# A nanobody against an excisionase-family DNA-binding domain

The surface this nanobody covers is largely helical, with exposed leucines bordered by acidic and polar side chains and by loops. It belongs to an excisionase-family DNA-binding domain protein from Sulfobacillus thermosulfidooxidans. Every structure here, and every gain, loss or tie, is computed rather than measured.

Target sequence: MANTTKDYYTVTDVAELLAISPDTVRRLLANGQMPGVKISPRIWRIPVAAFQTWLTDRGNQEGKAL

Starting nanobody: DVQLQESGGGSVQAGGSLTLSCTASGLVSSLDEMGWYRQAPGKERELIATILSFGFKRYKDSVQGRFIITRDNTGDNTKSTVTLQMNRLKPEDTAVYYCNTLSLSRREHTWGQGTRVTVSS

The two are predicted to dock like this:
């Protein structure tokens, strides 16, 4: 049976979750502001646990204007 | 699949409050995000508030501090309910409000039928 729980998000996943552009997600990853792992020259993976920690450290008020 | 039941809405005077409710049933354990969008006549549908599965909340700037989204998980994994408490309502909040859910694993958005909110001056 396939596991439906994600260990990683893609750039597109995060863009949908945060309602921001994929280019914005890529910029945050490239400059180190969002946690991620570059698994190839053009492909990022965002660890779900690290992403949740990253967001909660920013709080509700900071998240409004990413 | 996910089925949505929306409730709440109606007409109020400016400065009043309303509470919208949305209950998702079915495959709700896979939902990554729930929330509301709204659409006023002649305008595009816009995101108002969302809550991620781990509790992180986001709001459109114009509703920040007035609207409160909460997720209420009642005892089992068969239903998930989100509530939008709308306070200090303004005429510009008049719109049809749509509940939305997102499952990333199924690459699927599910939309409610829409709930009309009218705020008169």
């Amino acid at each position: 049976m396939a596991n439906t729980t994600k260990d990683y998000y893609t750039v597109t996943d995060v863009a949908e979750l945060l309602a921001i552009s994929p280019d914005t997600v890529r910029r945050l990853l490239a400059n180190g502001q969002m946690p991620g792992v570059k698994i190839s020259p053009r492909i990022w993976r965002i660890p779900v646990a690290a992403f949740q920690t990253w967001l909660t450290d920013r709080g509700n008020q900071e998240g409004k204007a990413l | 699949d996910v089925q949505l039941q929306e409730s709440g809405g109606g007409s109020v005077q400016a400065g009043g409050s309303l509470t919208l409710s949305c209950t998702a049933s079915g495959l709700v354990s896979s939902l990554d995000e729930m929330g509301w969008y709204r659409q006023a006549p002649g305008k595009e549908r816009e995101l108002i508030a969302t809550i991620l599965s781990f509790g992180f909340k986001r709001y459109k700037d114009s509703v920040q501090g007035r609207f409160i989204i909460t997720r209420d998980n009642t005892g089992d994994n068969t239903k998930s309910t989100v509530t939008l408490q709308m306070n200090r309502l303004k005429p510009e909040d008049t719109a049809v409000y749509y509940c939305n859910t997102l499952s990333l694993s199924r690459r699927e958005h599910t939309w409610g039928q829409g709930t009309r909110v009218t705020v008169s001056s």

Numbering runs sequentially along each chain, without an antibody scheme. In the binder's CDR2, F54 rests on target Q52 and L55, F56 lies against target L55 and G59, and R58 meets target L18. In CDR3, L102 covers target E16 and L17, while L104 reaches target Y9, D13 and L17. Framework Q64 touches target K64.

All mutations are in the binder. Each design is built on the current lead, initially the starting nanobody, and compared with it.

## F54→N

With F54→N, the binder is predicted to bind less readily. Asparagine replaces the ring against target Q52 and L55 with a small polar amide, probably a poor partner for leucine. No reliable binding geometry emerges.

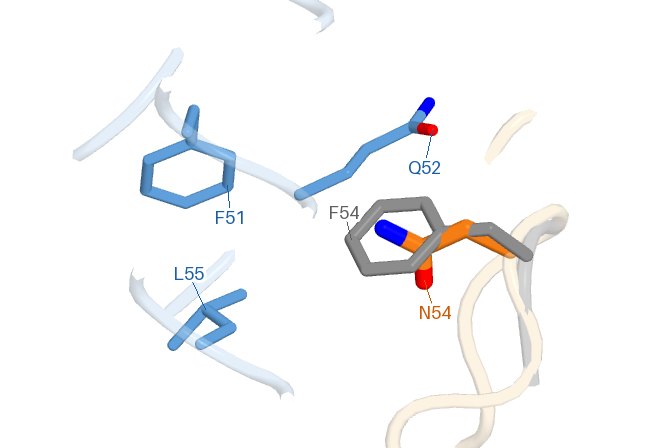
F54→N on the lead's pose near target F51, Q52 and L55, with the old side chain gray, the new one orange and target residues blue, as in all close-ups. Here and below, any dashes link polar atoms that lie close in one sampled model; the text goes by what most predictions agree on, which may be fewer bonds.

## S105→E

In simulations, the S105→E variant is predicted to bind about as favorably as the current lead. Neither side chain at this CDR3 position makes lasting contact with the target, which may be why the added charge matters little. The lead keeps serine.

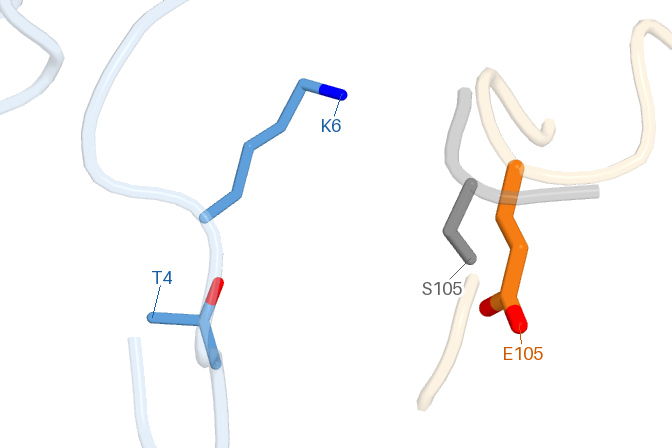
S105→E with target T4 and K6.

## L52→I and R58→F

Together, L52→I and R58→F are a predicted loss for binding. Binder L52 only grazes target L17 and L55, whereas R58 lies against target L18 and hydrogen-bonds to its backbone. Phenylalanine cannot supply that bond, a plausible cost, but the pair docks uncertainly and neither mutation is isolated.

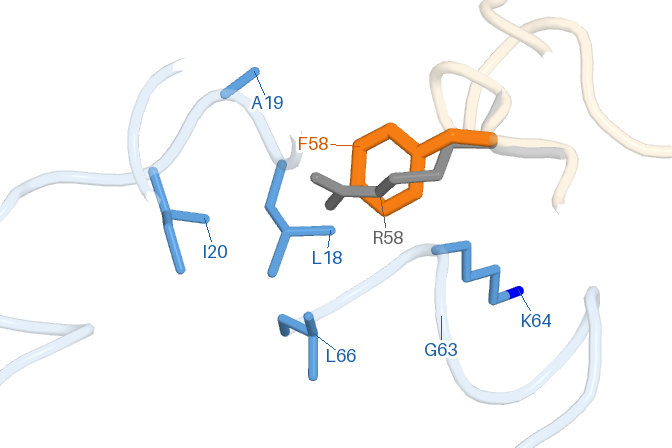
R58→F on the lead's pose near target L18, A19 and L66.

## F54→L

As for F54→L, the modelled binder ends up binding worse, with no dependable pose. Leucine keeps the position nonpolar, so hydrophobicity alone seems insufficient. Target Q52 and L55 may need the broad, flat face of a ring.

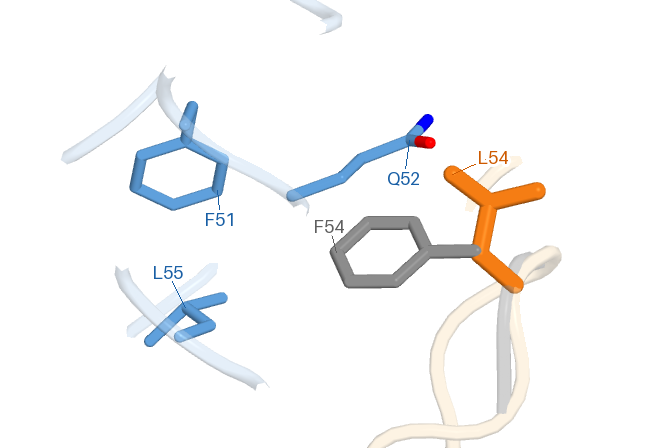
F54→L on the lead's pose near target F51, Q52 and L55.

## F54→G

The binder with F54→G is expected to underperform the current lead, and its placement is unresolved. Glycine removes the side chain covering target Q52 and L55 and loosens the backbone. This again suggests that the ring helps seat CDR2.

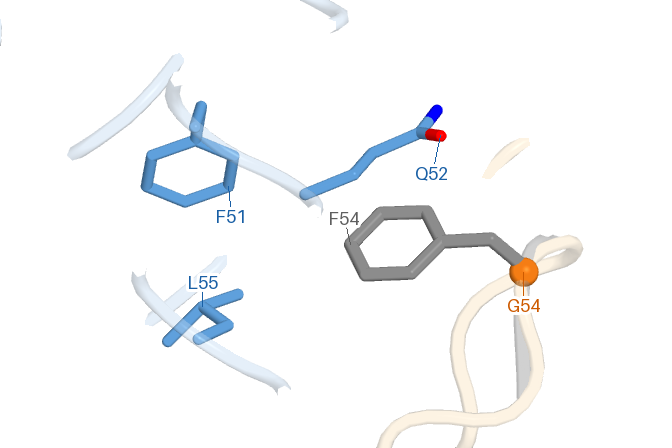
F54→G on the lead's pose near target F51, Q52 and L55.

## K57→I

K57→I leaves the computed stability of the complex about unchanged. Although it sits between two contacting CDR2 residues, position 57 holds no steady contact as either lysine or isoleucine. The lead retains lysine.

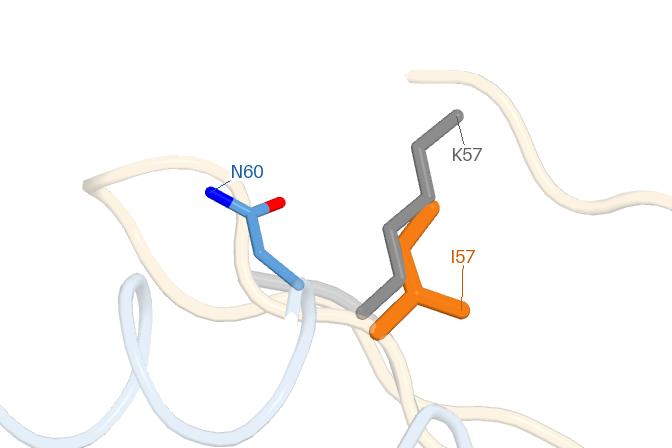
K57→I with target N60.

## F56→S and S105→G

Carrying F56→S and S105→G, the binder is predicted to bind less readily and finds no settled pose. Serine offers little nonpolar surface where F56 meets target L55 and G59. Binder S105 has no steady contact to lose, but glycine could loosen CDR3, so either mutation may contribute.

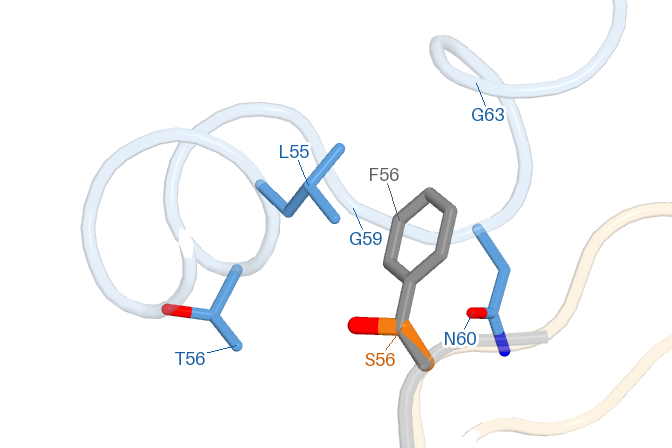
F56→S on the lead's pose near target L55, T56 and G59.

## L52→M and L104→N

In simulations, the variant with L52→M and L104→N is predicted to bind less favorably than the current lead. Methionine alters a marginal contact, while asparagine puts a polar group where leucine fits against target Y9, D13 and L17. The latter looks costlier, though there is no trustworthy pose to check.

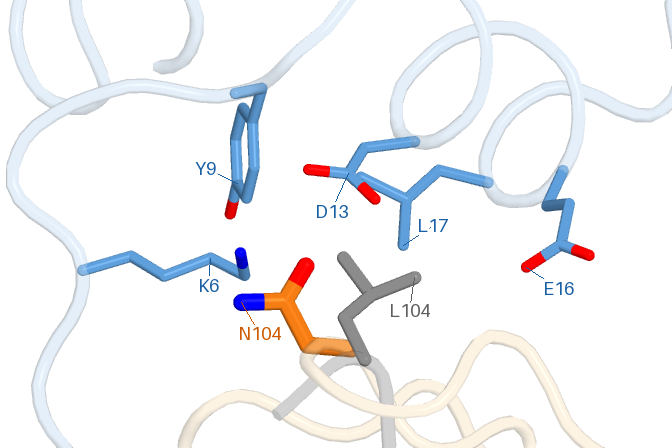
L104→N on the lead's pose near target Y9, D13 and L17.

## L104→A and S105→N

L104→A with S105→N is a computed loss for binding, and the docking is ambiguous. Alanine is nonpolar but probably too short to span target Y9, D13 and L17. Position 105 has already tolerated glutamate, which points toward L104→A without isolating it.

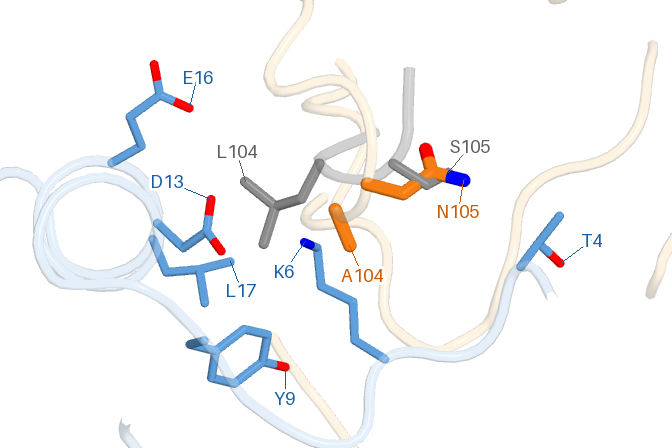
L104→A and S105→N on the lead's pose near target K6, Y9, D13 and L17.

## L52→K and L102→F

With L52→K and L102→F, the modelled binder ends up binding worse. Lysine brings a charge beside target L17 and L55, while phenylalanine may crowd the spot where binder L102 meets target E16 and L17. Without a clear pose, these explanations cannot be separated.

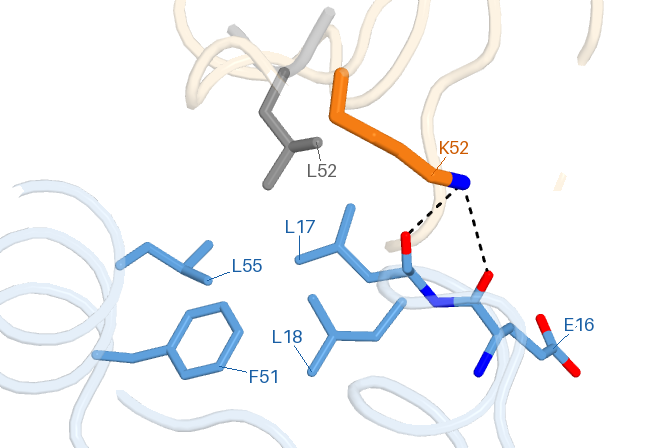
L52→K with target L17, L18 and L55.

## Y59→G and L104→E

The binder with Y59→G and L104→E is expected to underperform the current lead, with no convincing placement. Glutamate swaps a nonpolar contact for a negative charge near target D13, inviting repulsion. Binder Y59 has no steady contact here, but removing it could also unsettle CDR2.

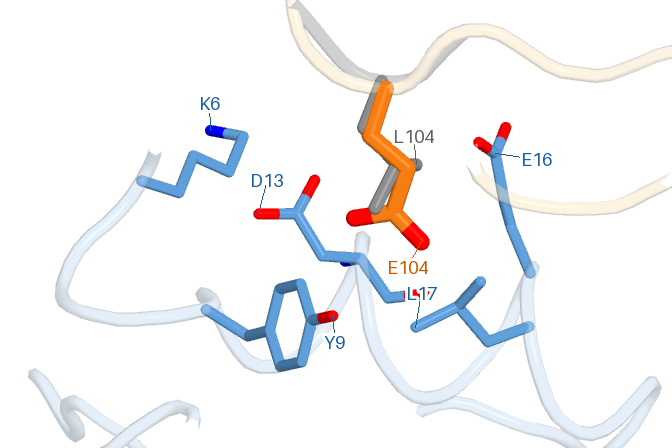
L104→E on the lead's pose near target Y9, D13 and E16.

## F56→V and L102→S

Combining F56→V and L102→S destabilizes the predicted complex and leaves its geometry uncertain. Valine is a smaller nonpolar partner for target L55, and serine withdraws the leucine covering target E16 and L17. This design alone cannot apportion the loss.

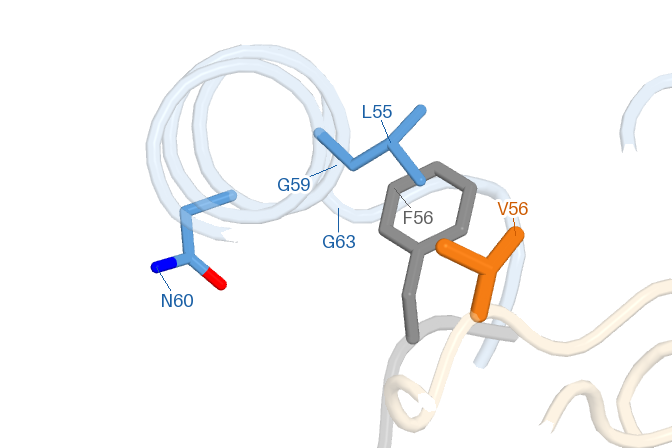
F56→V with target L55, G59 and N60.

## F56→Y

With F56→Y, the binder is predicted to bind about as before. Tyrosine keeps the contact with target L55, drops the one with G59 and gains no hydrogen bond through its hydroxyl. Phenylalanine stays in the lead.

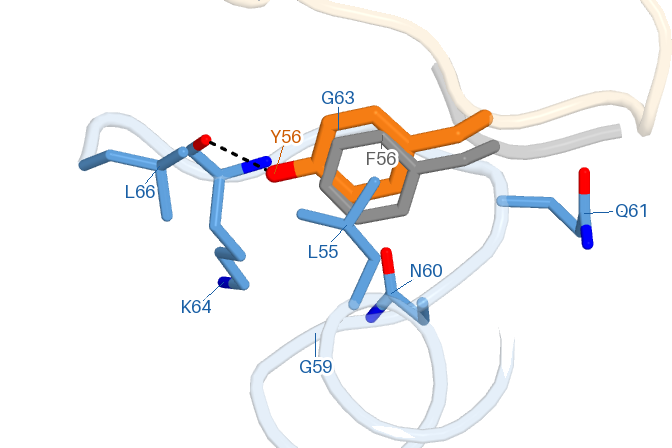
F56→Y with target L55, G59 and N60.

## F56→V

In simulations, the F56→V variant is predicted to bind more favorably than the current lead, and replaces it. Valine keeps target L55 and trades G59 for T56, suggesting that a compact, branched side chain fits this helix better than a ring.

The earlier loss with F56→V and L102→S therefore points to L102→S. A favorable mutation can be hidden by its companion.

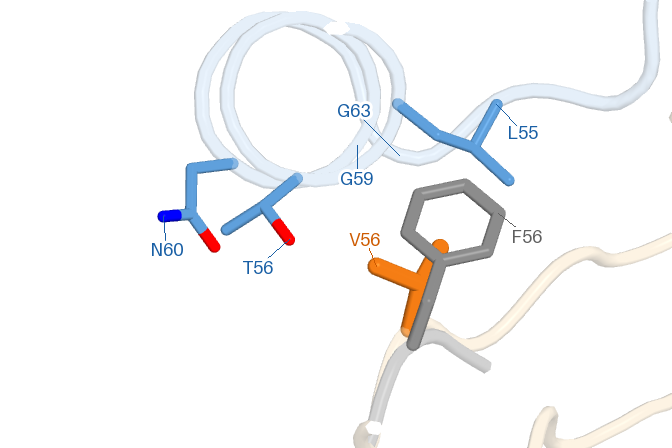
F56→V with target L55, T56 and G59.

## F54→G and R58→N

F54→G with R58→N is a large predicted loss for binding, with no credible pose. In the current lead, binder F54 also touches target F51, and R58 reaches target L66 as well as L18. Glycine abandons the first patch, and asparagine is probably too short for the second. F54→G was unfavorable alone, so the share due to R58→N is unknown.

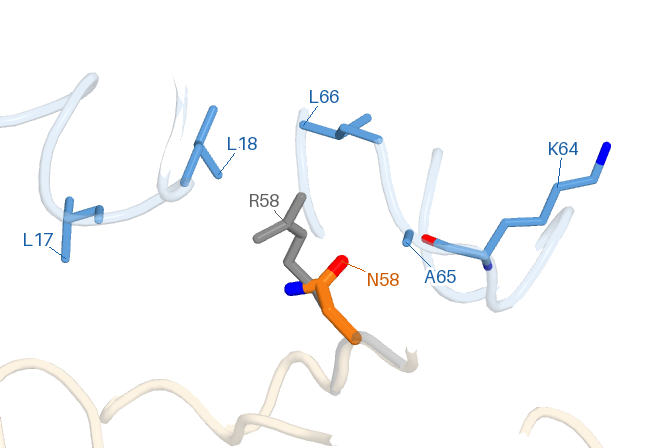
R58→N on the lead's pose near target L18, A65 and L66.

## R58→K

As for R58→K, the modelled binder ends up binding worse and docks unreliably. Lysine preserves the positive charge, so charge alone seems not to be enough. Arginine's flat guanidinium group, with several hydrogen-bond donors, may be better at engaging the target L18 backbone while lying against L18 and L66.

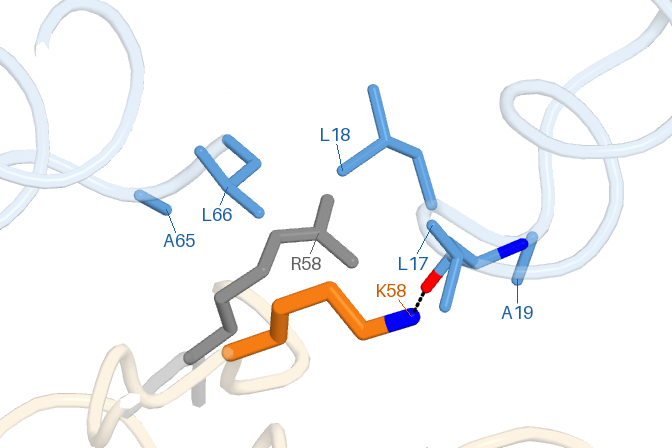
R58→K with target L18, A65 and L66.

## E33→R and R107→K

The binder with E33→R and R107→K is predicted to outbind the current lead by a wide margin, and both mutations are carried forward. In CDR1, R33 keeps glutamate's contact with target L17 and adds a hydrogen bond to the backbone of target E16. In CDR3, R107 had a salt bridge to target D13, whereas K107 makes no steady contact. Binder H109, itself unchanged, gains a hydrogen bond to target E16.

Reversing a negative charge near an acidic helix plausibly helps, but the credit belongs to the pair. The salt bridge appears dispensable in this combination.

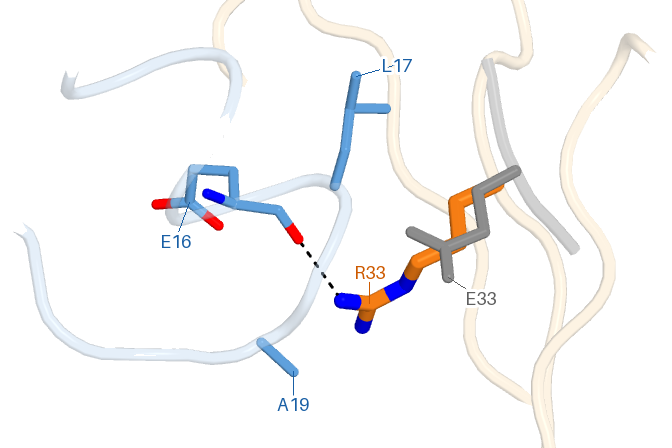
E33→R with target E16, L17 and A19.

## R33→H and H109→K

R33→H with H109→K strongly destabilizes the computed complex. The shorter H33 hydrogen-bonds to the backbone of target L17 instead of E16. Binder K109 only brushes target E16 despite its complementary charge, losing histidine's hydrogen bond.

Distant contacts change too. Binder L47 moves from target L66 to A19, V56 loses target T56, and R58 loses a hydrogen bond to the target A65 backbone. This suggests that the whole interface shifts, though neither mutation can be singled out.

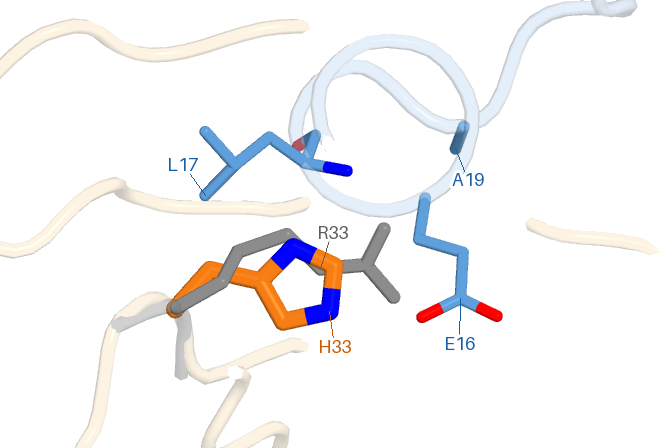
R33→H with target E16, L17 and A19.

## What this target wants from a binder

The best design carries E33→R, F56→V and R107→K. It is predicted to bind far better than the start, with a confidently modelled interface.

Final nanobody: DVQLQESGGGSVQAGGSLTLSCTASGLVSSLDRMGWYRQAPGKERELIATILSFGVKRYKDSVQGRFIITRDNTGDNTKSTVTLQMNRLKPEDTAVYYCNTLSLSRKEHTWGQGTRVTVSS

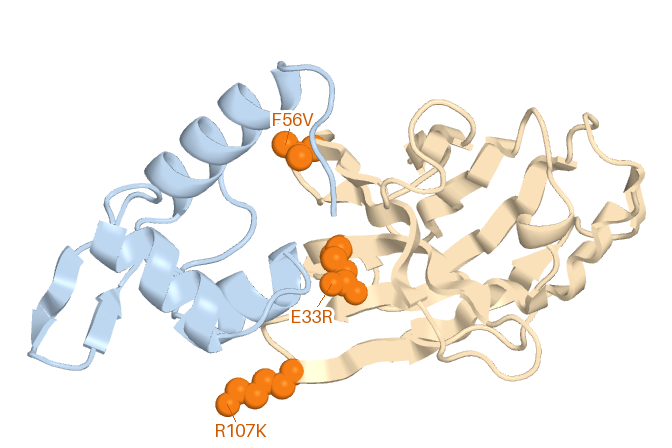
The final complex, with the target pale blue, the binder pale orange and side chains that differ from the start as orange spheres.

The predictions favor nonpolar cover for the target's leucines. Binder position 54 does best with phenylalanine against target F51, Q52 and L55, and position 56 with compact valine against target L55 and T56. They also favor keeping binder L102 and L104 over target L17 and its neighbors, although those positions were only changed alongside other mutations.

Around that cover, the preferred design places hydrogen bonds. Binder R58 reaches the backbone of target L18 and A65, while R33 and H109 engage target E16. Target L66 rests against binder L47 and R58 and forms a backbone-to-backbone bond with binder Y59.

The predictions argue against shrinking binder F54, putting small or polar residues at 102 or 104, substituting lysine for R58, or replacing R33 and H109 together. The single mutations tried at 57 and 105, which lack steady contacts, offer no predicted advantage.